# Tuning a minibinder against a streptococcal YopX family protein

A histidine sits on a strand of the target, a YopX family protein from Streptococcus, offering a binder both a ring to pack against and a hydrogen-bonding partner. The site extends from these strands to a helix with exposed nonpolar side chains. The binder is a 76-residue helical miniprotein. All of its complexes with the target are computed models, so every binding outcome is a prediction rather than a measurement.

Target sequence: MIPKFRVWDESRKIMGEVGKIDYVNRVVYSICNTHNDVCIPFDDSLLMQSTEFKDNCGEDIYVGDIVMLRYNGGEFEYYTVVSSDRDGYRLHNGKHGFLDLDCFSEDCIVRGNVYQDIRLLLESVEE

Starting binder sequence: DEDEEEDEEELLALAIVLAIAAGSDYYDARERFKEAVKDGNLSVEDVRELLRAYLRSRSGDEFASMLKEFLDRKKQ

Predicted starting complex, target first:
């Protein structure tokens, strides 16, 4: 599988799809609406790797996404999508700890991401 | 002007999420990060680096250890 990324441009506060990663020049090229790719230095680039899983609605799930999930018949709560080299993709929530994404992806609903929507993690989903 | 106020609230929210990730008591962690931000001991860049570490961490204990080392360095 060829990895797929989104990039948060921290200086411009814009989320984009990654078209190219240039390791020699240390820049990320984001595909934008204006016909010209935006060049983002590595220091301003916050990459979100696709997990290759899809949520309940068929949306792609990326590392750094915020999803809502009902765990073990409980209330819907927000979780952050995280990743490690040895444990793979997981969901994290302070109440319930870590859950494997491959077990729960189809029960998730993507609601935002940590760069644009971090405040969701401070809110109740009960609504 | 408006962007600066949003950045401060965003920074606080990030700090709270990071404290929860470290397994700290929610109220205590929130207050510690509020004070660090107010005192200027944590920059926005510091919190962004910690967020990257959180998103890649293997466990809350691993992240808590990294956070502790980071905060210890800032105090000198």
């Amino acid at each position: 599988m060829i990895p797929k990324f989104r990039v948060w441009d921290e200086s411009r506060k814009i989320m984009g799809e990654v078209g190219k990663i240039d390791y020699v020049n240390r820049v990320v090229y984001s595909i934008c609406n204006t016909h010209n790719d935006v060049c983002i230095p590595f220091d301003d680039s916050l990459l979100m790797q696709s997990t290759e899983f899809k949520d309940n609605c068929g949306e792609d799930i990326y590392v750094g996404d915020i999803v809502m999930l009902r765990y073990n018949g409980g209330e819907f709560e927000y979780y952050t999508v995280v990743s490690s080299d040895r444990d793979g993709y997981r969901l994290h929530n302070g109440k319930h700890g870590f859950l494997d994404l491959d077990c729960f992806s189809e029960d998730c609903i993507v609601r935002g991401n940590v760069y644009q929507d971090i405040r969701l993690l401070l809110e109740s989903v009960e609504e | 002007d408006e962007d600066e106020e949003e950045d401060e609230e965003e920074l606080l929210a990030l700090a709270i999420v990071l404290a929860i990730a470290a397994g700290s008591d929610y109220y205590d962690a929130r207050e510690r990060f509020k004070e660090a931000v107010k005192d200027g001991n944590l920059s926005v860049e510091d919190v962004r680096e910690l967020l990257r570490a959180y998103l890649r961490s293997r466990s809350g204990d691993e992240f808590a250890s990294m956070l502790k080392e980071f905060l210890d360095r800032k105090k000198q």

At the outset, binder helix 1 lies against target Ile118, Arg119, Leu121 and Leu122. Binder helix 3 reaches from target Glu10 to the histidine, His92. Each mutant carries one or more swaps in the working design, meaning the best binder so far.

## Mutant 1

Arg48Gln + Arg52Gln + Tyr54Asp underperforms the starting design in silico. Before these helix 3 swaps, binder Arg48 forms a salt bridge with target Glu10, and binder Arg52 rests on target Leu46. Binder Tyr54 lies against target Thr80, Val82 and His92 and hydrogen-bonds to the histidine.

The mutant cannot be placed reliably on the target, so its contacts are unknown. Losing either the positive charges or the aromatic ring could be responsible. The starting design is kept.

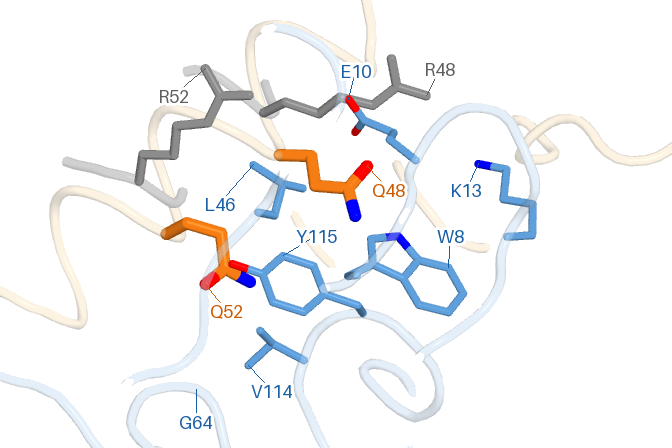
Arg48Gln + Arg52Gln, overlaid on the earlier pose near target Glu10, Lys13 and Leu46, with old side chains gray, new ones orange and target residues blue. Each close-up shows one of several predicted models, with close polar atoms joined by dashes; only those that persist from model to model count as bonds in the text.

## Mutant 2

With Ala13Thr + Tyr54Val + Ser59Leu, the modelled interaction gets weaker. Binder Ala13 fits against target Ile118 and Leu122, while binder Ser59, in a loop, only grazes target Arg90 and Phe98. The swaps enlarge both and replace the tyrosine with a short side chain that cannot hydrogen-bond. No dependable arrangement of the complex emerges to separate these effects, and the swaps are dropped.

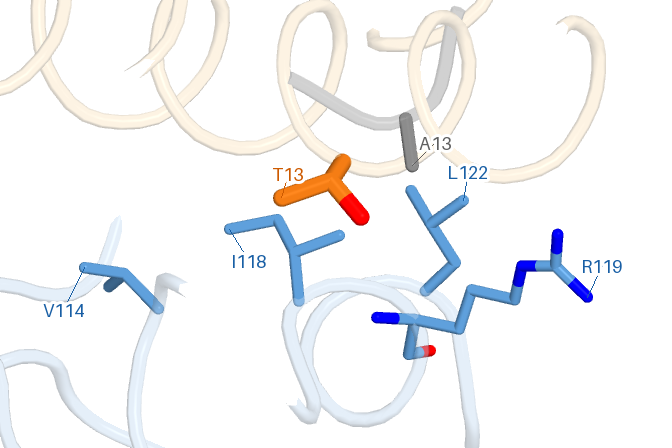
Ala13Thr, overlaid on the earlier pose beside target Ile118, Arg119 and Leu122.

## Mutant 3

Val44Leu + Glu45Lys outperforms the starting design in silico. Neither of these helix 3 residues has a lasting target contact beforehand. The longer Leu44 now reaches target Glu10, and binder Arg52 gains a hydrogen bond to the backbone of target Ser45.

Binder Lys45 finds no steady partner, although its positive charge may suit an acidic neighborhood. The added packing is a plausible cause, but neither swap is tested alone. Both enter the working design.

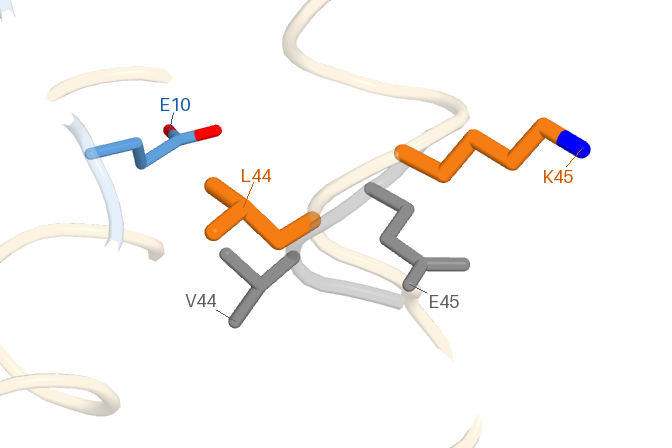
Val44Leu + Glu45Lys, shown with target Glu10.

## Mutant 4

Arg48Tyr + Tyr54Leu is expected to hurt binding greatly. In the working design, binder Arg48 touches target Leu46 as well as pairing with target Glu10, and a neutral tyrosine cannot supply that salt bridge. Leucine at binder position 54 preserves nonpolar bulk but has no hydroxyl for target His92. The mutant's placement is uncertain, and it is set aside.

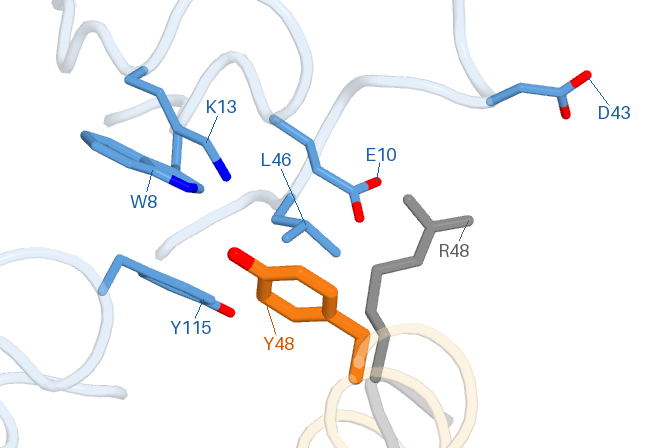
Arg48Tyr among target Trp8, Glu10, Lys13 and Leu46.

## Mutant 5

The modelled interaction becomes far weaker with Ile16Val + Tyr26Ile + Tyr54Gln. Binder Ile16, on helix 1, leans on target Leu122, and binder Tyr26, in a loop, covers target Leu122, Val125 and Glu126. Smaller replacements probably thin this packing.

Glutamine at binder position 54 can hydrogen-bond in principle, but offers no flat ring to target Thr80 and His92. The model settles on no trustworthy complex, and the working design stands.

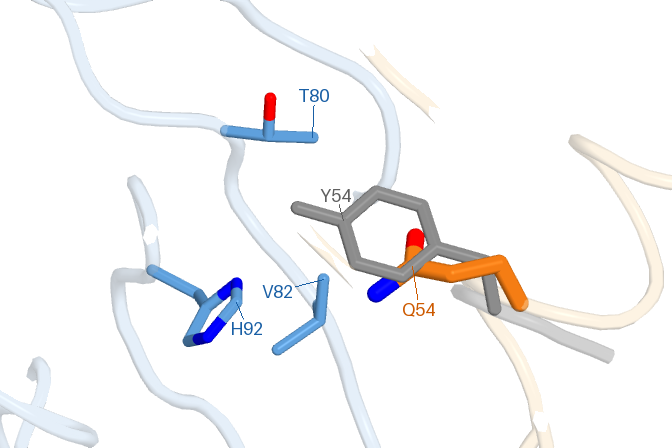
Tyr54Gln beside target Thr80, Val82 and His92.

## Mutant 6

Tyr54Lys alone underperforms by a wide margin in silico. A flexible, charged chain replaces the ring that meets target Thr80 and His92, and the binder no longer has a well-defined position.

This single swap shows that the position matters in its own right. Aspartate, valine, leucine and glutamine here also accompany poorer predictions, though alongside other swaps. A reasonable inference is that this patch favors a rigid ring and a hydrogen-bonding group together. Binder Tyr54 stays.

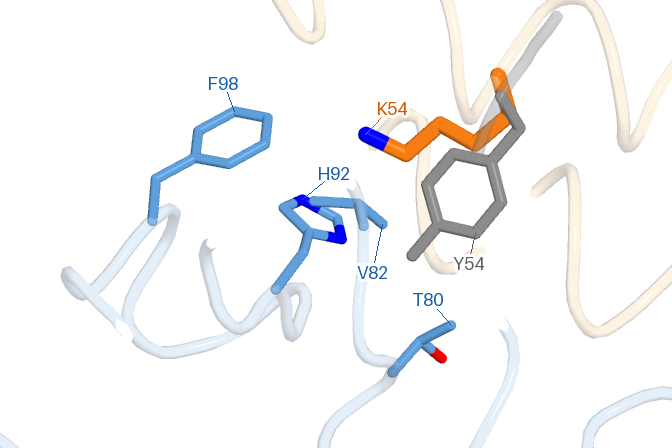
Tyr54Lys, overlaid on the earlier pose near target Thr80, Val82, His92 and Phe98.

## Mutant 7

Leu14Phe + Leu55Asp + Arg58Trp makes the modelled interaction much weaker. Binder Leu14 normally contacts target Ile118. Binder Leu55 sits over target Gly64 and shares a backbone hydrogen bond with target Ser83. In the following loop, binder Arg58 lies against target Arg86 and makes a backbone hydrogen bond to target Arg90.

Putting a charge where leucine packs may be costly, and the larger rings may crowd their neighbors. Without a reliable structure these remain conjectures. None of the swaps is retained.

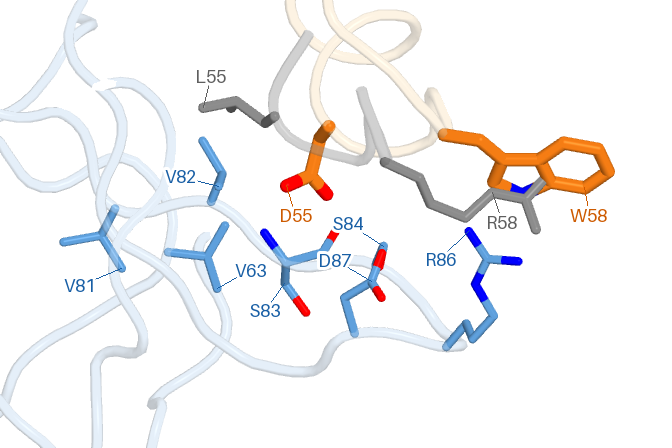
Leu55Asp + Arg58Trp, overlaid on the earlier pose near target Ser83, Ser84, Arg86 and Asp87.

## Mutant 8

Arg48Asn + Leu51Phe also underperforms heavily in silico. Asparagine is shorter than arginine and lacks the charge to pair with target Glu10. Binder Leu51, on helix 3, nestles against target Val114 and Tyr115, where a broad ring may fit poorly. The new contacts cannot be read with confidence, so either swap could be at fault, and both are discarded.

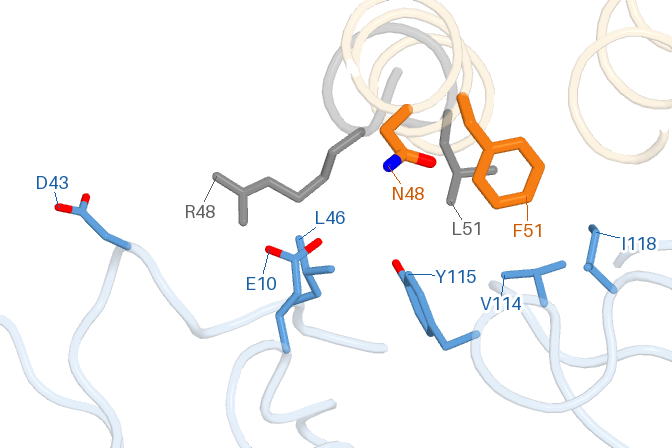
Arg48Asn + Leu51Phe with target Glu10, Leu46, Val114 and Tyr115.

## Mutant 9

On its own, Leu55Trp is expected to hurt severely. Target Gly64 has no side chain, so binder Leu55 packs close to the target's backbone. With tryptophan there, the binder's docking becomes uncertain. Taken with the earlier aspartate mutant, this suggests a spot suited to a nonpolar side chain of moderate size. The leucine remains.

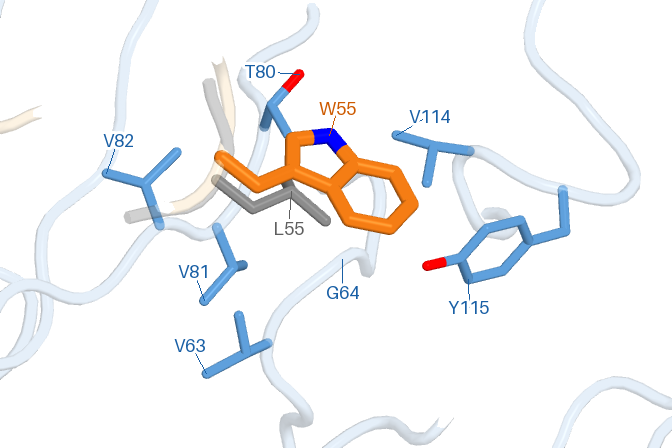
Leu55Trp, overlaid on the earlier pose near target Gly64, Val82 and Tyr115.

## Mutant 10

Ala13Gly + Val17Leu weakens the modelled interaction. Binder Ala13 only brushes target Ile118 and Leu122 in the working design, and glycine keeps just the light touch on Ile118. Binder Leu17 retains valine's packing with target Ile118 and Leu121 but loses Leu122.

Both swaps thus withdraw from the same target leucine, and glycine may also loosen helix 1. Neither is carried forward.

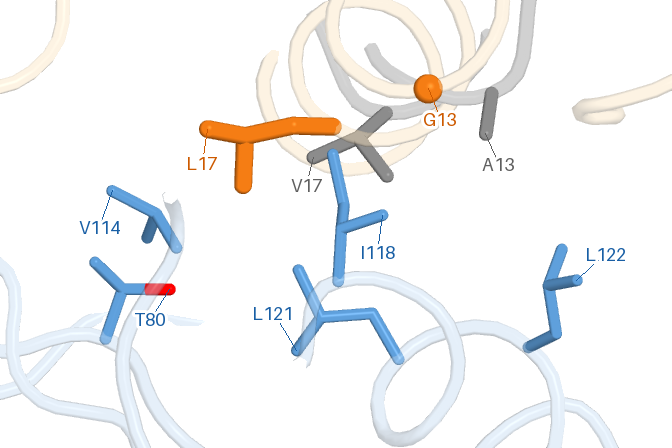
Ala13Gly + Val17Leu facing target Ile118, Leu121 and Leu122.

## Mutant 11

Glu9Tyr + Ser59Val underperforms sharply in silico. Binder Glu9, on helix 1, forms a salt bridge with target Arg119 that tyrosine cannot replace. Binder Ser59 has only marginal contact with target Arg90 and Phe98, but a branched valine could alter its loop. The complex is too uncertain to distinguish these explanations, and the working design is unchanged.

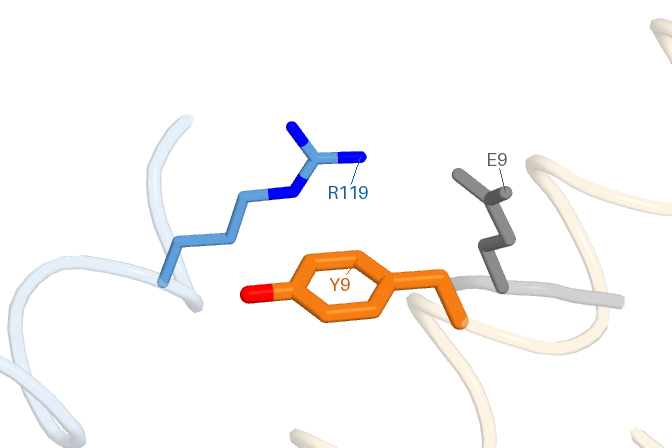
Glu9Tyr next to target Arg119.

## Mutant 12

With Val17Phe + Arg58Ser, the modelled interaction gets stronger. Binder Phe17 presents a larger nonpolar face to target Ile118 and Leu121, though it gives up Leu122. Binder Ser58 keeps the backbone hydrogen bond to target Arg90 and adds hydrogen bonds to target Ser84 and Asp87. That swap also removes a positive charge from beside target Arg86.

Either change may contribute, and together they appear to outweigh the loss of binder Arg52's hydrogen bond to target Ser45. Both join the working design.

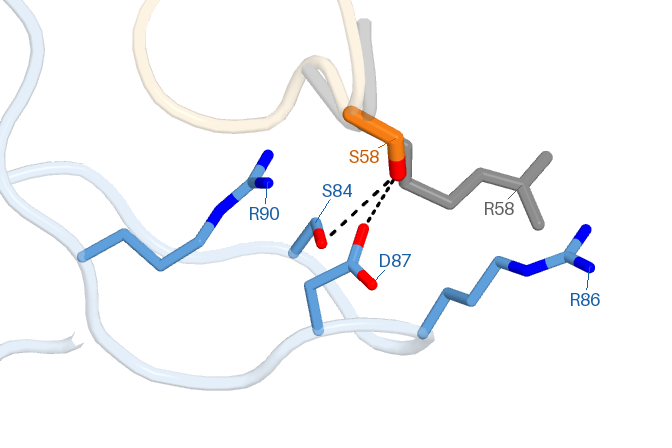
Arg58Ser among target Ser84, Arg86, Asp87 and Arg90.

## Mutant 13

Ile20Arg + Glu49Lys leaves the modelled interaction about the same. Binder Ile20, on helix 1, rests against target Val125, whereas arginine merely skims target Leu122. Binder position 49 has no stable contact with either charge.

Elsewhere, binder Ile16 gains packing with target Leu122, while binder Tyr26 and Tyr27 lose contact with target Glu126 and binder Leu44 leaves target Glu10. These shifts may offset one another or simply matter little. The swaps are not adopted.

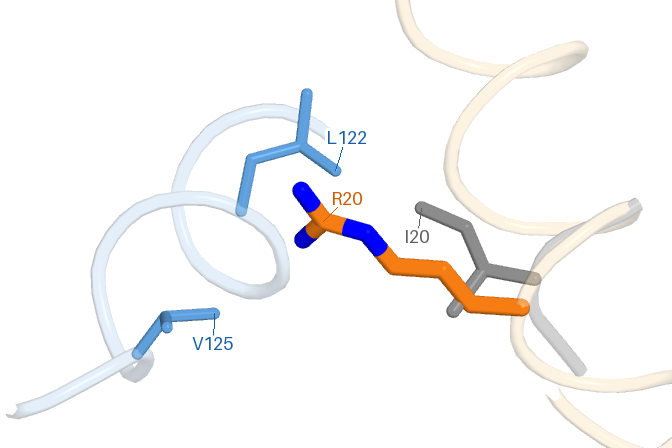
Ile20Arg near target Leu122 and Val125.

## Mutant 14

Ala13Glu + Leu14Ile + Ile20Ser is expected to help. Where alanine makes only glancing contact, binder Glu13 lies along target Arg119 and Leu122 and forms a salt bridge with the arginine. Binder Ile14 eases away from target Ile118, and the small binder Ser20 still meets target Val125.

In addition, binder Glu10 pairs with target Lys13 and binder Ile16 engages target Leu122, although binder Tyr27 loses its hydrogen bond to the backbone of target Glu126. The new charge pairs offer a likely explanation, but the swaps are not tested separately. All three are carried forward.

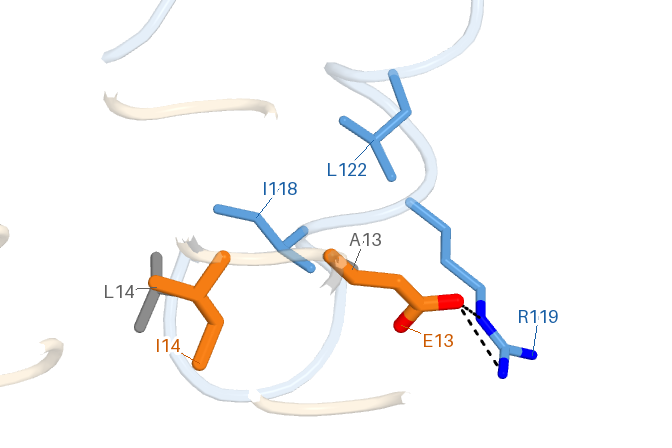
Ala13Glu + Leu14Ile against target Ile118, Arg119 and Leu122.

## Mutant 15

Phe17Tyr + Arg52Leu + Ser58Leu greatly underperforms the working design in silico. Binder Tyr17 hydrogen-bonds to target Thr80 and keeps target Leu121, but loses phenylalanine's packing with target Ile118. Binder Leu58 forfeits the serine's hydrogen bonds and scarcely reaches target Arg90. Binder Glu13 also parts from target Arg119, and binder Ser20 from target Val125.

Closer packing of binder Leu52 with target Leu46, and of binder Ile14 with target Ile118, apparently cannot compensate. The mutant is rejected.

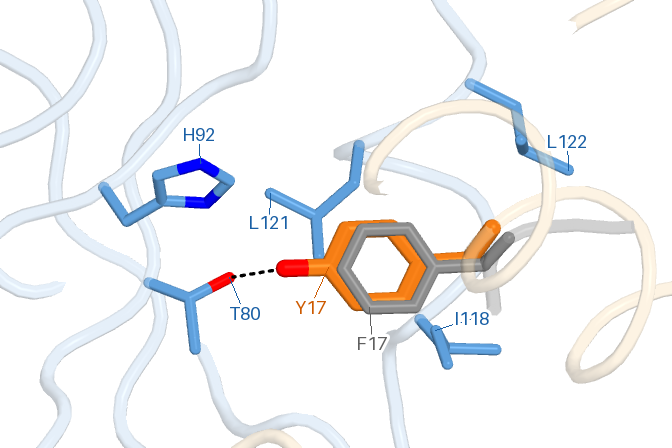
Phe17Tyr with target Thr80, His92, Ile118 and Leu121.

## Mutant 16

The modelled interaction gets far weaker with Phe17Leu + Arg56Gln. Binder Leu17 holds target Leu121 but not Ile118, which binder Ile14 now contacts, and binder Ser20 loses target Val125. Binder Arg56 only grazes target Ser83 and Ser84, and glutamine grazes Ser83 alone.

Since position 56 makes so little contact, the missing ring is the likelier cause, though the lost charge could also count. Neither swap is kept.

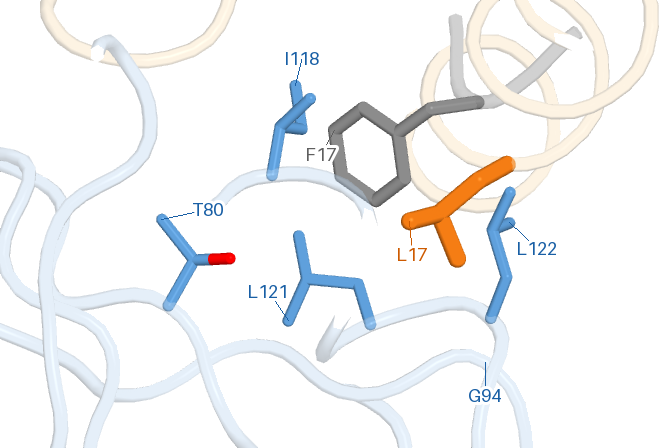
Phe17Leu with target Thr80, Ile118, Leu121 and Leu122.

## Mutant 17

Leu12Gln outperforms the working design in silico. Neither side chain at this helix 1 position touches the target steadily. Elsewhere, binder Tyr26 loses its packing with target Val125, and binder Arg48 with target Leu46. The contacts therefore do not explain the gain, although a polar residue may better suit a position away from the interface. The swap is retained.

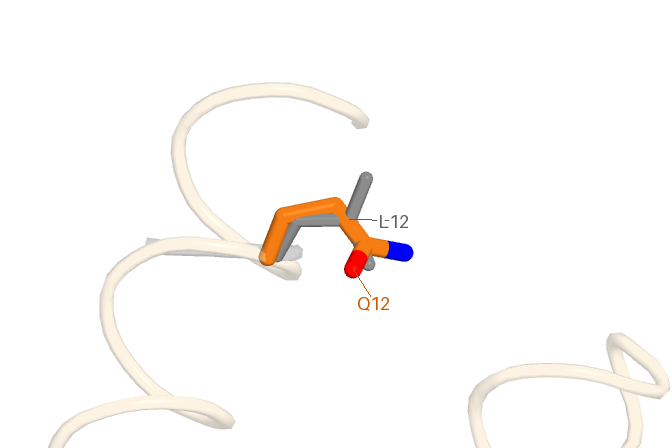
Leu12Gln, with no target residue close enough to be drawn.

## The resulting design

Mutant 17 is the best design overall and far outperforms the start in silico, with a confidently predicted interface. It carries Leu12Gln + Ala13Glu + Leu14Ile + Val17Phe + Ile20Ser + Val44Leu + Glu45Lys + Arg58Ser.

Final binder sequence: DEDEEEDEEELQEIAIFLASAAGSDYYDARERFKEAVKDGNLSLKDVRELLRAYLRSSSGDEFASMLKEFLDRKKQ

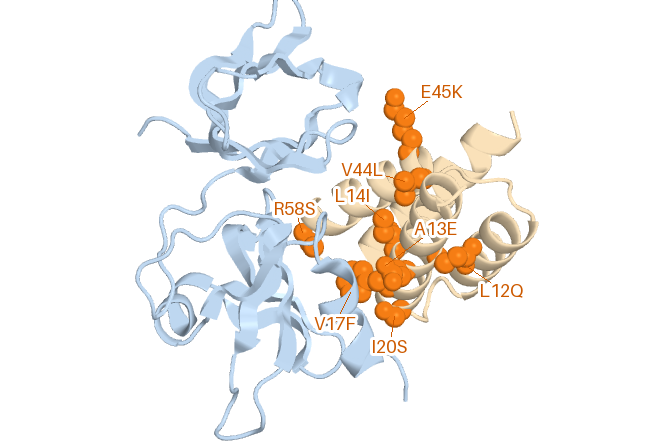
The whole final complex, with the target pale blue, the binder pale orange and side chains that differ from the start as orange spheres.

## What this target wants from a binder

On binder helix 3, the predictions favor tyrosine at position 54, packed against target Thr80, Val82 and His92 and hydrogen-bonded to the histidine. They also favor leucine at 55, over target Gly64. Single swaps support both choices. Less direct evidence supports leucine at 51, against target Val114 and Tyr115, and arginine at 48, paired with target Glu10.

On binder helix 1, the favored pattern is nonpolar packing bordered by complementary charge. Phenylalanine at 17 and isoleucine at 16 cover target Ile118, Leu121 and Leu122, while glutamates at 10 and 13 pair with target Lys13 and Arg119, respectively. At binder loop position 58, a small polar serine suits target Ser84 and Asp87. These preferences rest on modelled contacts and combined swaps, so they are more tentative.

The predictions argue against removing the aromatic ring at binder position 54 or 17, putting a bulky or charged side chain at 55, or placing a large nonpolar one at 58.